# Nanobody substitutions against zebrafish MYLIP-A

The target is the E3 ubiquitin-protein ligase MYLIP-A (mylipa) from Danio rerio.

Target sequence: MLCHVTRPDAVVMEIEVDAKANGEDCLNKVCRKLGIIEVDYFGLQFSGSKGENLWLNLRNRISQQMDNLTPCRLRLRVKFFVEPHLILQEQTRHLFFMHVKEDLHRGHLRMCSEQAQELSALLAQAEFGDYNQNTAKYWYTELCGSEPNQTTINSIIAKHKALEGLSQASVEYQALQLVSSLEHYGVEWHWARDAEAQRLAIGVGPEGIAICRDDFSLVNRISYPIIQIATQSGKSVYLTVTKESSDSVVLLFKLISNRAASGLYRAITETHAFYRCDT

Starting nanobody, numbered sequentially rather than by an antibody scheme: EVKLVESGGGLVQPGGSLRLSCAASGFTFSAYTMSWYRQTPGKQRDLVADIDSGGSTKYADSVKGRFTISRDNTKNTVYLQMNSLKPEDTAVYYCTTDQRIYEFYIGTETYYWGQGTQVTVSS

Predicted starting complex, target first:
């Protein structure tokens, strides 16, 4: 069985696995080819028939999870984010950086103007090296996506000059440190509806769950210690949550498909299990 | 707290009948598939029958035509009517559900089985 595995940097790897292989077999082969020992941070994603972004279940056979196997199309993504100082391998940090860079490009990260300018300078140093007035040409083409004003450009240039002599690995680490300070670092977003059919964005992160409106304005934040159980039934996910009065309340999230609901259920439970064990 | 309690087992002669019951609590019973499994000493548990939330049933080939699974969603109870019993049907019978339940305090998924009820078919 042939798998096309797209890396966070858009490079496609061809991975051959047994016809009865589980998801872990493929992930291990990908990580082995990349020289990654720290496999536990990563997962493989695929698209569902309704456009769902789904994690391959690593303990189950690939052939039972995918709609198309000729070829099996997967994306290598960071599944569990940790503080950058906990990452042992430079290659692992590079993959984290490439994942974060793509999320920034897609507008999935919020930051103030000062943080955005600092990150832009770090990206420029990582990609082009020390400031050179000729690098501005390449920099506009590849980093910004739109033309910044001259005041913003001058601020970025000043920050870039301050990074002179720093290696790509050093500035990628600094970029991860900056991004790791952002409110939504390590948060995985899922679209859902509440019991009254109101659209919600559900953020699953290391410390708990953020319930937001579709504009990402916060409605409620639920930490893992106050959650008793999670279950899935059909297109719905249920959380039993302890209130301050010690009473319990059941929260309902309805998703577009059974696979999407399973995806939210697994995101919540696997994220909790990962960070509970990662002391 | 999910709880499954089987009853109705016993000793019966070949060709006889028994009706097993499984009382369920602690989850939305009507939303999930309920199943009967059986186990003889030294063997793995084998599926006997299941019934989904819509009432559709499936049976192992060895019990087709002799056993009938049913459910009463108002009583949160699943039944197994066993007719024309054979010595080969001698086993401990277990009730289970396909509900996945993650308990945050423990940090793992819990799969729920009842304690089982003994069925013995002998002359």
């Amino acid at each position: 069985m042939l798998c096309h595995v797209t890396r966070p940097d858009a490079v496609v790897m061809e991975i051959e696995v047994d016809a009865k292989a589980n998801g872990e077999d493929c992930l291990n082969k990908v990580c082995r080819k990349l020289g990654i020992i720290e496999v536990d941070y990563f997962g493989l994603q695929f698209s569902g028939s309704k456009g769902e972004n789904l994690w391959l279940n690593l303990r189950n056979r690939i052939s039972q999870q995918m709609d198309n196997l000729t070829p099996c199309r997967l994306r290598l993504r960071v599944k569990f984010f940790v503080e950058p100082h906990l990452i042992l391998q430079e290659q692992t940090r590079h993959l984290f950086f490439m994942h974060v860079k793509e999320d920034l490009h897609r507008g999935h990260l919020r930051m103030c103007s000062e943080q955005a300018q600092e990150l832009s300078a770090l990206l420029a140093q990582a990609e082009f090296g020390d400031y050179n007035q000729n690098t501005a040409k390449y920099w506009y083409t590849e980093l910004c996506g739109s033309e910044p004003n001259q005041t913003t450009i001058n601020s970025i240039i000043a920050k870039h000059k301050a990074l002179e002599g720093l290696s790509q690995a050093s500035v990628e680490y600094q970029a991860l440190q900056l991004v790791s300070s952002l409110e939504h670092y390590g948060v995985e977003w899922h679209w859902a509806r509440d019991a009254e059919a109101q659209r919600l964005a559900i953020g699953v992160g290391p410390e708990g769950i953020a319930i937001c409106r579709d504009d990402f304005s916060l409605v409620n934040r639920i930490s893992y210690p106050i959650i008793q159980i999670a279950t899935q039934s059909g297109k719905s996910v249920y959380l039993t949550v302890t209130k301050e009065s010690s009473d319990s309340v059941v929260l309902l999230f309805k998703l577009i498909s059974n696979r999407a609901a399973s995806g939210l259920y697994r995101a919540i439970t696997e994220t909790h299990a990962f960070y509970r064990c990662d002391t | 707290e999910v709880k499954l309690v089987e009853s109705g087992g016993g000793l019966v002669q070949p060709g006889g009948s028994l009706r097993l019951s499984c009382a369920a609590s602690g989850f939305t019973f009507s939303a999930y598939t309920m199943s009967w499994y059986r186990q003889t000493p030294g063997k793995q548990r084998d599926l006997v029958a299941d019934i989904d939330s819509g009432g559709s049933t499936k049976y192992a080939d060895s019990v087709k035509g002799r056993f009938t699974i049913s459910r009463d969603n108002t009583k949160n109870t699943v039944y197994l009517q066993m007719n024309s019993l054979k010595p080969e049907d001698t086993a401990v019978y277990y009730c289970t559900t396909d509900q996945r339940i993650y308990e945050f305090y423990i940090g793992t998924e819990t799969y729920y089985w009842g304690q089982g009820t003994q069925v013995t078919v002998s002359s």

All structures and binding changes described here are computational predictions, and none has been measured in the lab.

## Round 1: A31T/Y32E

The CDR1 pair A31T/Y32E is computed to be unfavorable relative to the starting design, which serves as the first template. In the template, binder Tyr32 rests against Ser233 on a target strand, and Ala31 only grazes that serine. The variant cannot be placed reliably on the target, so its contacts are unknown. Trading an aromatic ring for a carboxylate may remove useful packing, but the two substitutions are not separated here. Neither is kept.

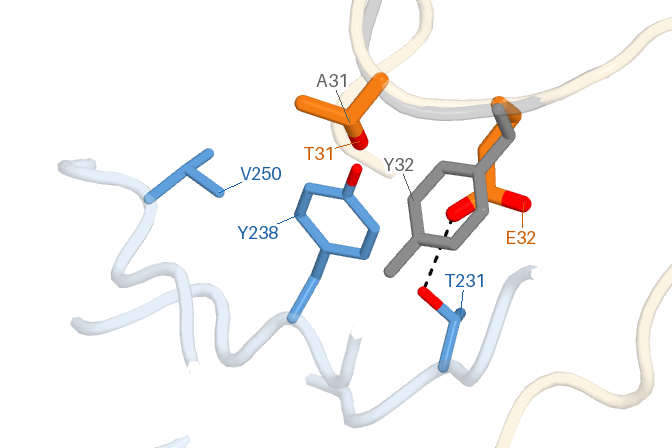
A31T/Y32E with target Thr231, Tyr238 and Val250 in blue, old side chains in gray and new ones in orange, and the old binder overlaid on the new pose. Each close-up shows one of several predicted models, with close polar atoms joined by dashes; the text goes by what most predictions agree on, which may be fewer bonds.

## Round 2: F104Y/Y105W/I106D

With F104Y/Y105W/I106D in CDR3, the modelled interface deteriorates, and the template stays. Binder Phe104 normally nestles among target Tyr224, Ile227, Gln228, Ile229, Ala230, Ile268 and His272, and its backbone pairs with that of Gln228. The backbones of binder Tyr105 and Ile106 hydrogen-bond to target Arg276.

No dependable pose emerges for the variant. An added hydroxyl could be hard to accommodate in the largely nonpolar surroundings of position 104, although either of the other substitutions could also be responsible.

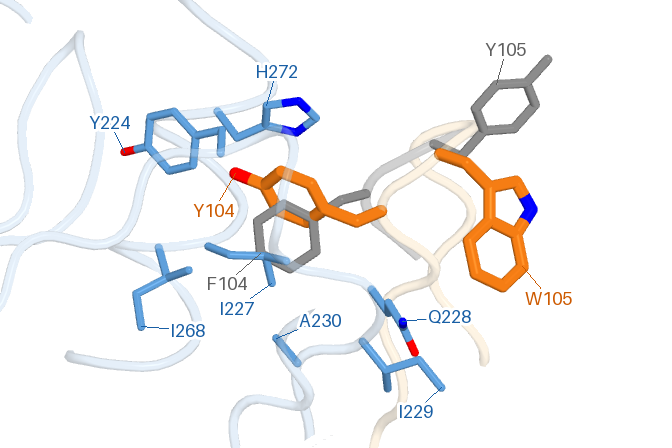
F104Y and Y105W, shown with target Tyr224, Ile227, Ile229, Ile268 and His272.

## Round 3: Y102I/E103Q/F104L

Y102I/E103Q/F104L, in the middle of CDR3, is computed to be unfavorable and is dropped. In the template, binder Tyr102 makes a main-chain hydrogen bond with target Ala230 and lays its ring against Tyr265, Thr269 and His272 on a target helix. It also hydrogen-bonds to His272 and the Thr269 backbone. Binder Glu103 only brushes target Gln228.

The variant's placement is uncertain. Smaller aliphatic side chains probably fill the spaces of binder Tyr102 and Phe104 less well, but no single substitution can be blamed.

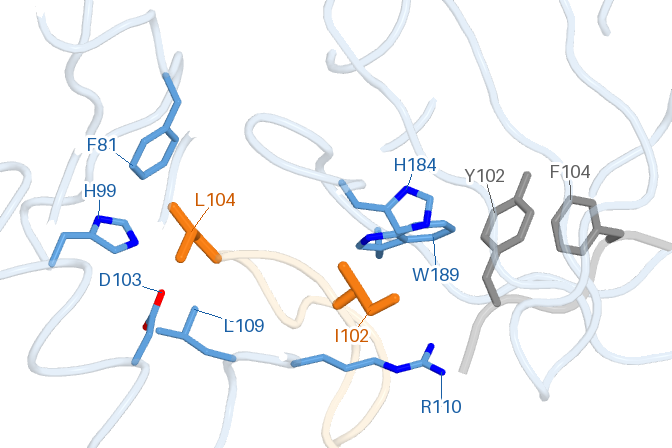
Y102I and F104L, with the old binder superimposed on the new pose and target residues including Phe81, His99, Leu109 and Trp189.

## Round 4: A31S/E103T/I106D

The modelled interface improves with A31S/E103T/I106D, and this variant becomes the template. Binder Ser31 lightly touches target Gly234 as well as Ser233, while Thr103 stays as marginal to target Gln228 as the glutamate was. Binder Asp106 loses the backbone hydrogen bond to target Arg276 and only skims that residue. Elsewhere, binder framework Asp46 gains a salt bridge with target Arg61.

Threonine may suit the extended backbone between binder residues 102 and 104, and aspartate may complement the nearby arginine's charge, but the credit cannot be divided. I106D also appeared in round 2, so it is tolerated in at least some combinations.

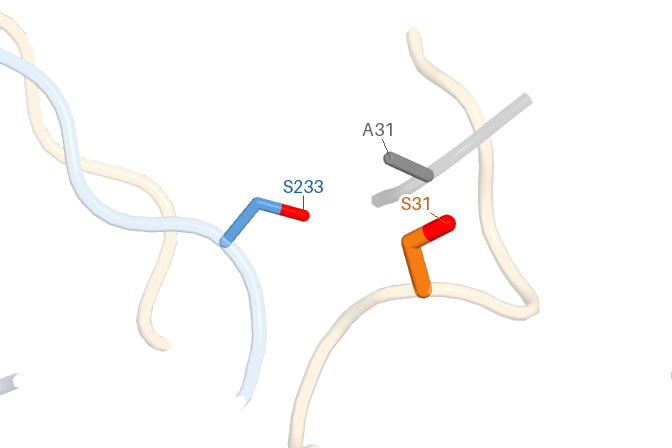
A31S beside target Ser233.

## Round 5: Q99N

Q99N in CDR3 is computed to be roughly neutral. Binder Gln99 makes glancing contact with target Gln232, and the shorter asparagine does so with both Thr231 and Gln232. Binder Tyr32 also picks up packing against Gln232. Exchanging one loosely engaged amide for another seems to matter little, and the template retains Gln99.

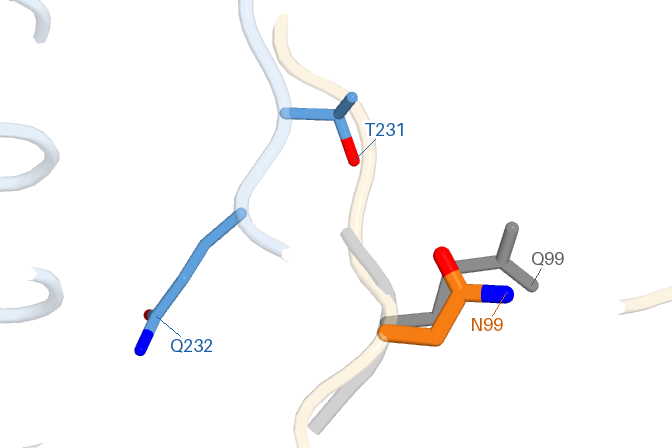
Q99N with target Thr231 and Gln232.

## Round 6: S31A/Y102V/T103E

Under S31A/Y102V/T103E the modelled interface deteriorates sharply, so the template is unchanged. Two of these substitutions restore starting residues at positions with only faint target contacts. The third replaces binder Tyr102 with valine, which is probably too short to reach across target Tyr265, Thr269 and His272 and has no hydroxyl to offer the histidine. The variant has no trustworthy pose, and the reversions may share in the loss.

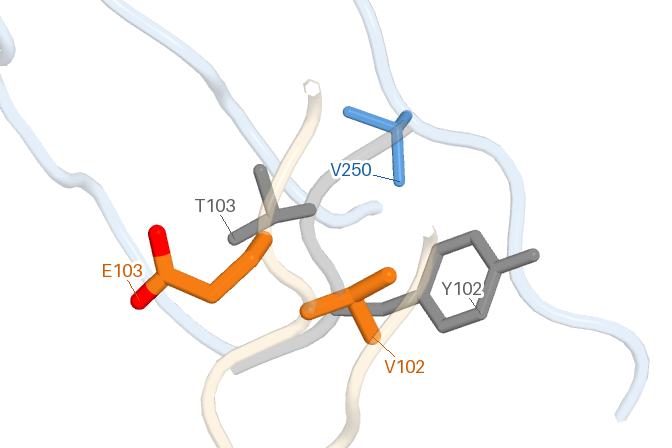
Y102V and T103E with target Val250, the old binder laid over the new pose.

## Round 7: Y102Q/T103E

Y102Q/T103E is computed to be strongly unfavorable and is not carried forward. Binder Ser31 is retained this time, yet the complex still cannot be modelled with confidence. Glutamine could in principle hydrogen-bond to target His272, but it lacks the broad ring that binder Tyr102 sets against the helix. Polarity alone may therefore be insufficient, though T103E again clouds the comparison.

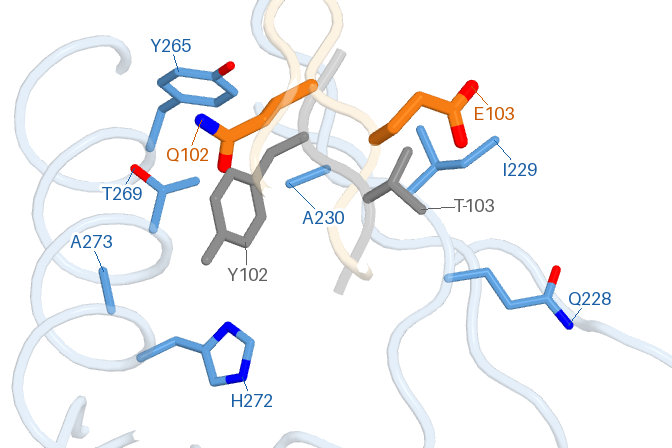
Y102Q/T103E with target Gln228, Ala230, Tyr265, Thr269 and His272.

## Round 8: S31A/Y102F/T103E

Combining S31A/Y102F/T103E makes the modelled interface deteriorate steeply, and the template stands. Phenylalanine preserves the ring of binder Tyr102 but lacks the hydroxyl that can bond to target His272. No reliable pose is available for comparing contacts. The result is consistent with a need for both ring and hydroxyl, but it does not isolate the hydroxyl, because two substitutions from round 4 are undone at the same time.

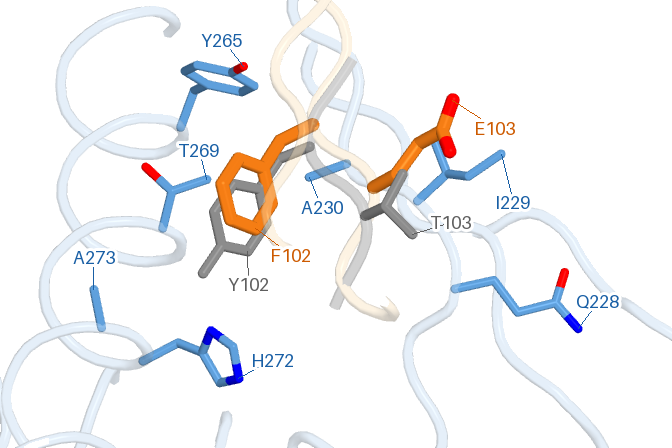
Y102F and T103E alongside target Gln228, Ala230, Tyr265, Thr269 and His272.

## Round 9: Q99Y

On its own, Q99Y is computed to be favorable, and it joins the template. Where binder Gln99 grazed target Gln232, Tyr99 grazes both Thr231 and Gln232. Asparagine reached the same residues without benefit, so these contacts do not explain the gain. The larger aromatic side chain may cover the target strand better or help to hold CDR3 in shape.

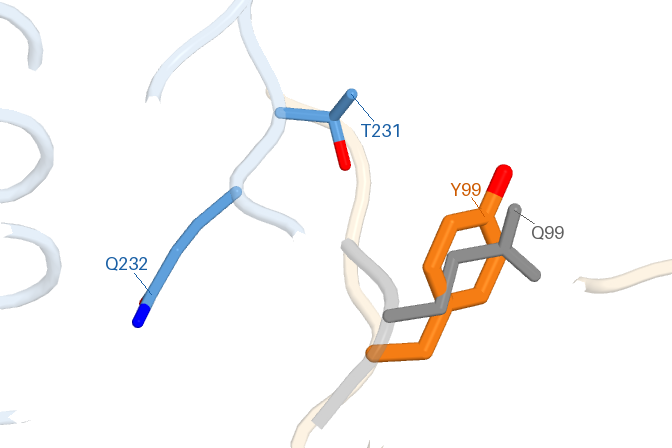
Q99Y next to target Thr231 and Gln232.

## Round 10: Y32F

The CDR1 substitution Y32F leaves the modelled interface about as good as before and is not adopted. In the current template, binder Tyr32 lies against target Gln232 and Ser233, hydrogen-bonding to Ser233 and the Gln232 backbone. Phe32 keeps the packing and loses the bonds.

Meanwhile, binder Ser53 gains a hydrogen bond to target Asn258, and binder Lys58 settles against target Gln64 and bonds to its backbone. Either the hydroxyl at position 32 contributes little or these new contacts offset its loss.

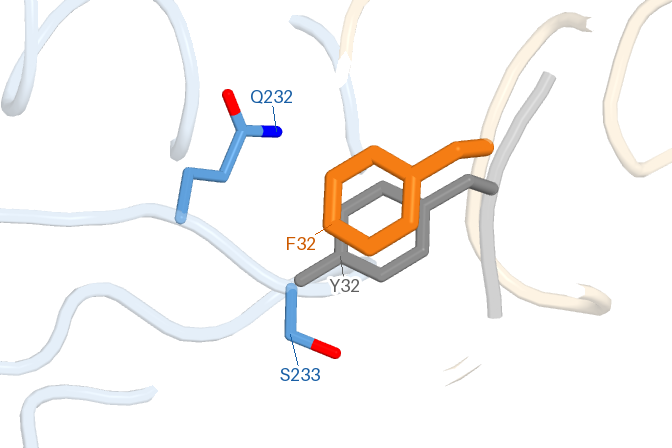
Y32F with target Gln232 and Ser233.

## Round 11: Y102I

Y102I alone is computed to be highly unfavorable, so the template keeps its tyrosine. Binder Tyr102 links two parts of the target, pairing with the strand at Ala230 while engaging the helix at Tyr265, Thr269 and His272. With isoleucine, the binder has no well-defined placement.

Here the loss can be assigned to position 102 itself. A branched aliphatic side chain presumably replaces neither the flat packing surface nor the hydrogen bond to His272.

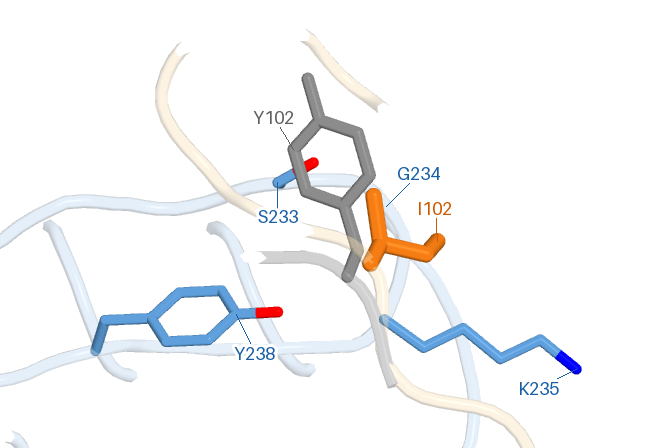
Y102I with target Ser233, Gly234, Lys235 and Tyr238, the old binder aligned onto the new pose.

## Round 12: Y32H

With Y32H the modelled interface improves greatly, and the variant becomes the template. Binder His32 keeps the packing and hydrogen bond with target Ser233 but gives up the tyrosine's interactions with Gln232. Binder Tyr99 now rests against target Thr231.

A compact polar ring may fit this end of the strand better while still bonding to the serine. That would agree with the neutral result for phenylalanine, which cannot make the bond, and with the unfavorable variant carrying glutamate, which has no ring. The contacts alone do not account for the size of the gain.

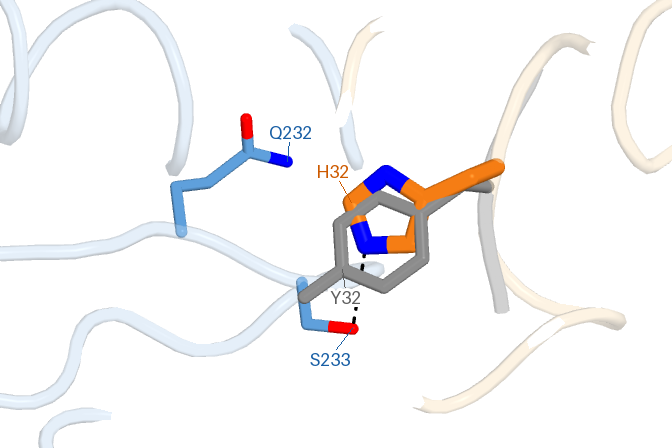
Y32H beside target Gln232 and Ser233.

## Round 13: R100M

R100M in CDR3 is computed to be unfavorable, and arginine is retained. Binder Arg100 bonds through its backbone to target Thr231, hydrogen-bonds to Gln232 and leans on Tyr265, although it sits near the like charge of target Arg266. Methionine removes that charge pairing and keeps the Thr231 and Tyr265 contacts, but loses the bond to Gln232. Binder Glu109 also stops packing against Tyr265 and gains a salt bridge with target Arg59.

The arginine's polar interactions, and perhaps its influence on Glu109, appear to be worth more than relief from the repulsion.

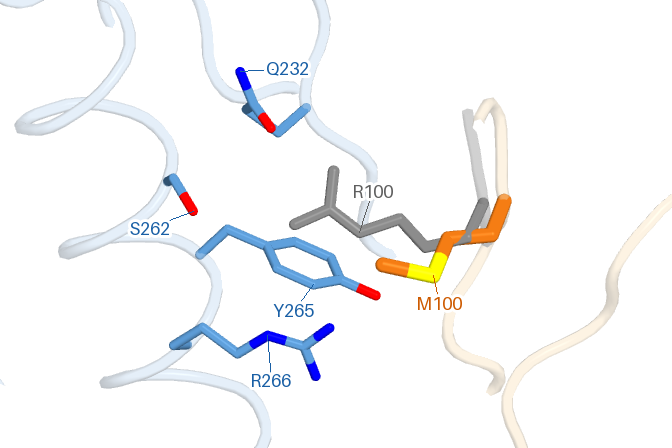
R100M with target Gln232, Ser262, Tyr265 and Arg266.

## Round 14: D106E

The CDR3 substitution D106E is computed to make little difference, and the template keeps Asp106. The aspartate only skims target Arg276, whereas binder Glu106 forms a backbone hydrogen bond to it. At the same time, binder Tyr99 loses its packing against target Thr231. These changes may cancel, or neither may carry much weight.

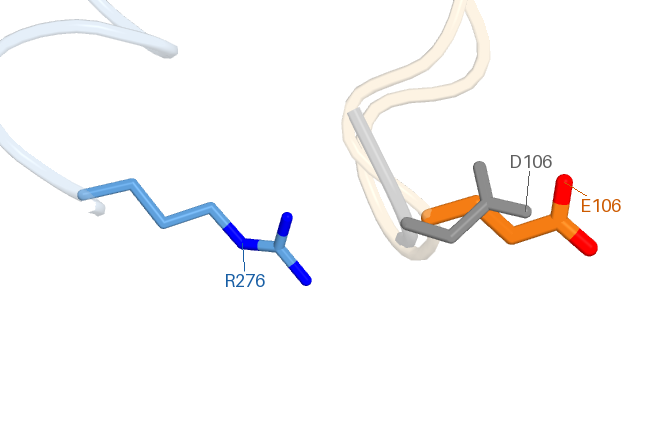
D106E with target Arg276.

## The resulting design

The best design is the round 12 template, which carries A31S/Y32H/Q99Y/E103T/I106D. Its interface is predicted with confidence and is computed to be far more favorable than that of the starting nanobody.

Final sequence: EVKLVESGGGLVQPGGSLRLSCAASGFTFSSHTMSWYRQTPGKQRDLVADIDSGGSTKYADSVKGRFTISRDNTKNTVYLQMNSLKPEDTAVYYCTTDYRIYTFYDGTETYYWGQGTQVTVSS

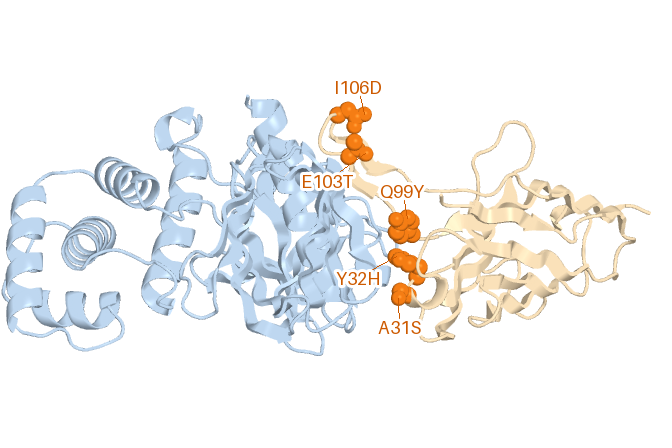
The whole final complex, with the target in pale blue, the binder in pale orange and the side chains of A31S/Y32H/Q99Y/E103T/I106D as orange spheres.

## What the target wants from a binder

The predictions favor a CDR3 that pairs its backbone with the target strand at Gln228 and Ala230 while presenting aromatic side chains to the neighboring helix. Tyrosine at binder position 102 has the clearest support, offering a ring for packing and a hydroxyl for target His272. Binder Phe104 fills a largely hydrophobic site, although it was only replaced alongside other residues. Arginine is preferred over methionine at position 100, despite the nearby target Arg266. Binder Ile101, Tyr105 and Glu109 add contacts with target Ile229, Arg276 and Tyr265, respectively, but were not tested individually.

Along target Thr231 to Ser233, the predictions favor a small polar ring, histidine, at binder position 32, and tyrosine over an amide at 99. Binder Ser31, Thr103 and Asp106 are favored as a set, and glutamate serves about equally well at 106.

The models argue against replacing binder Tyr102 or removing the polar tip of Arg100. On weaker evidence from combined substitutions, they also disfavor tyrosine or leucine at position 104 and glutamate at 32.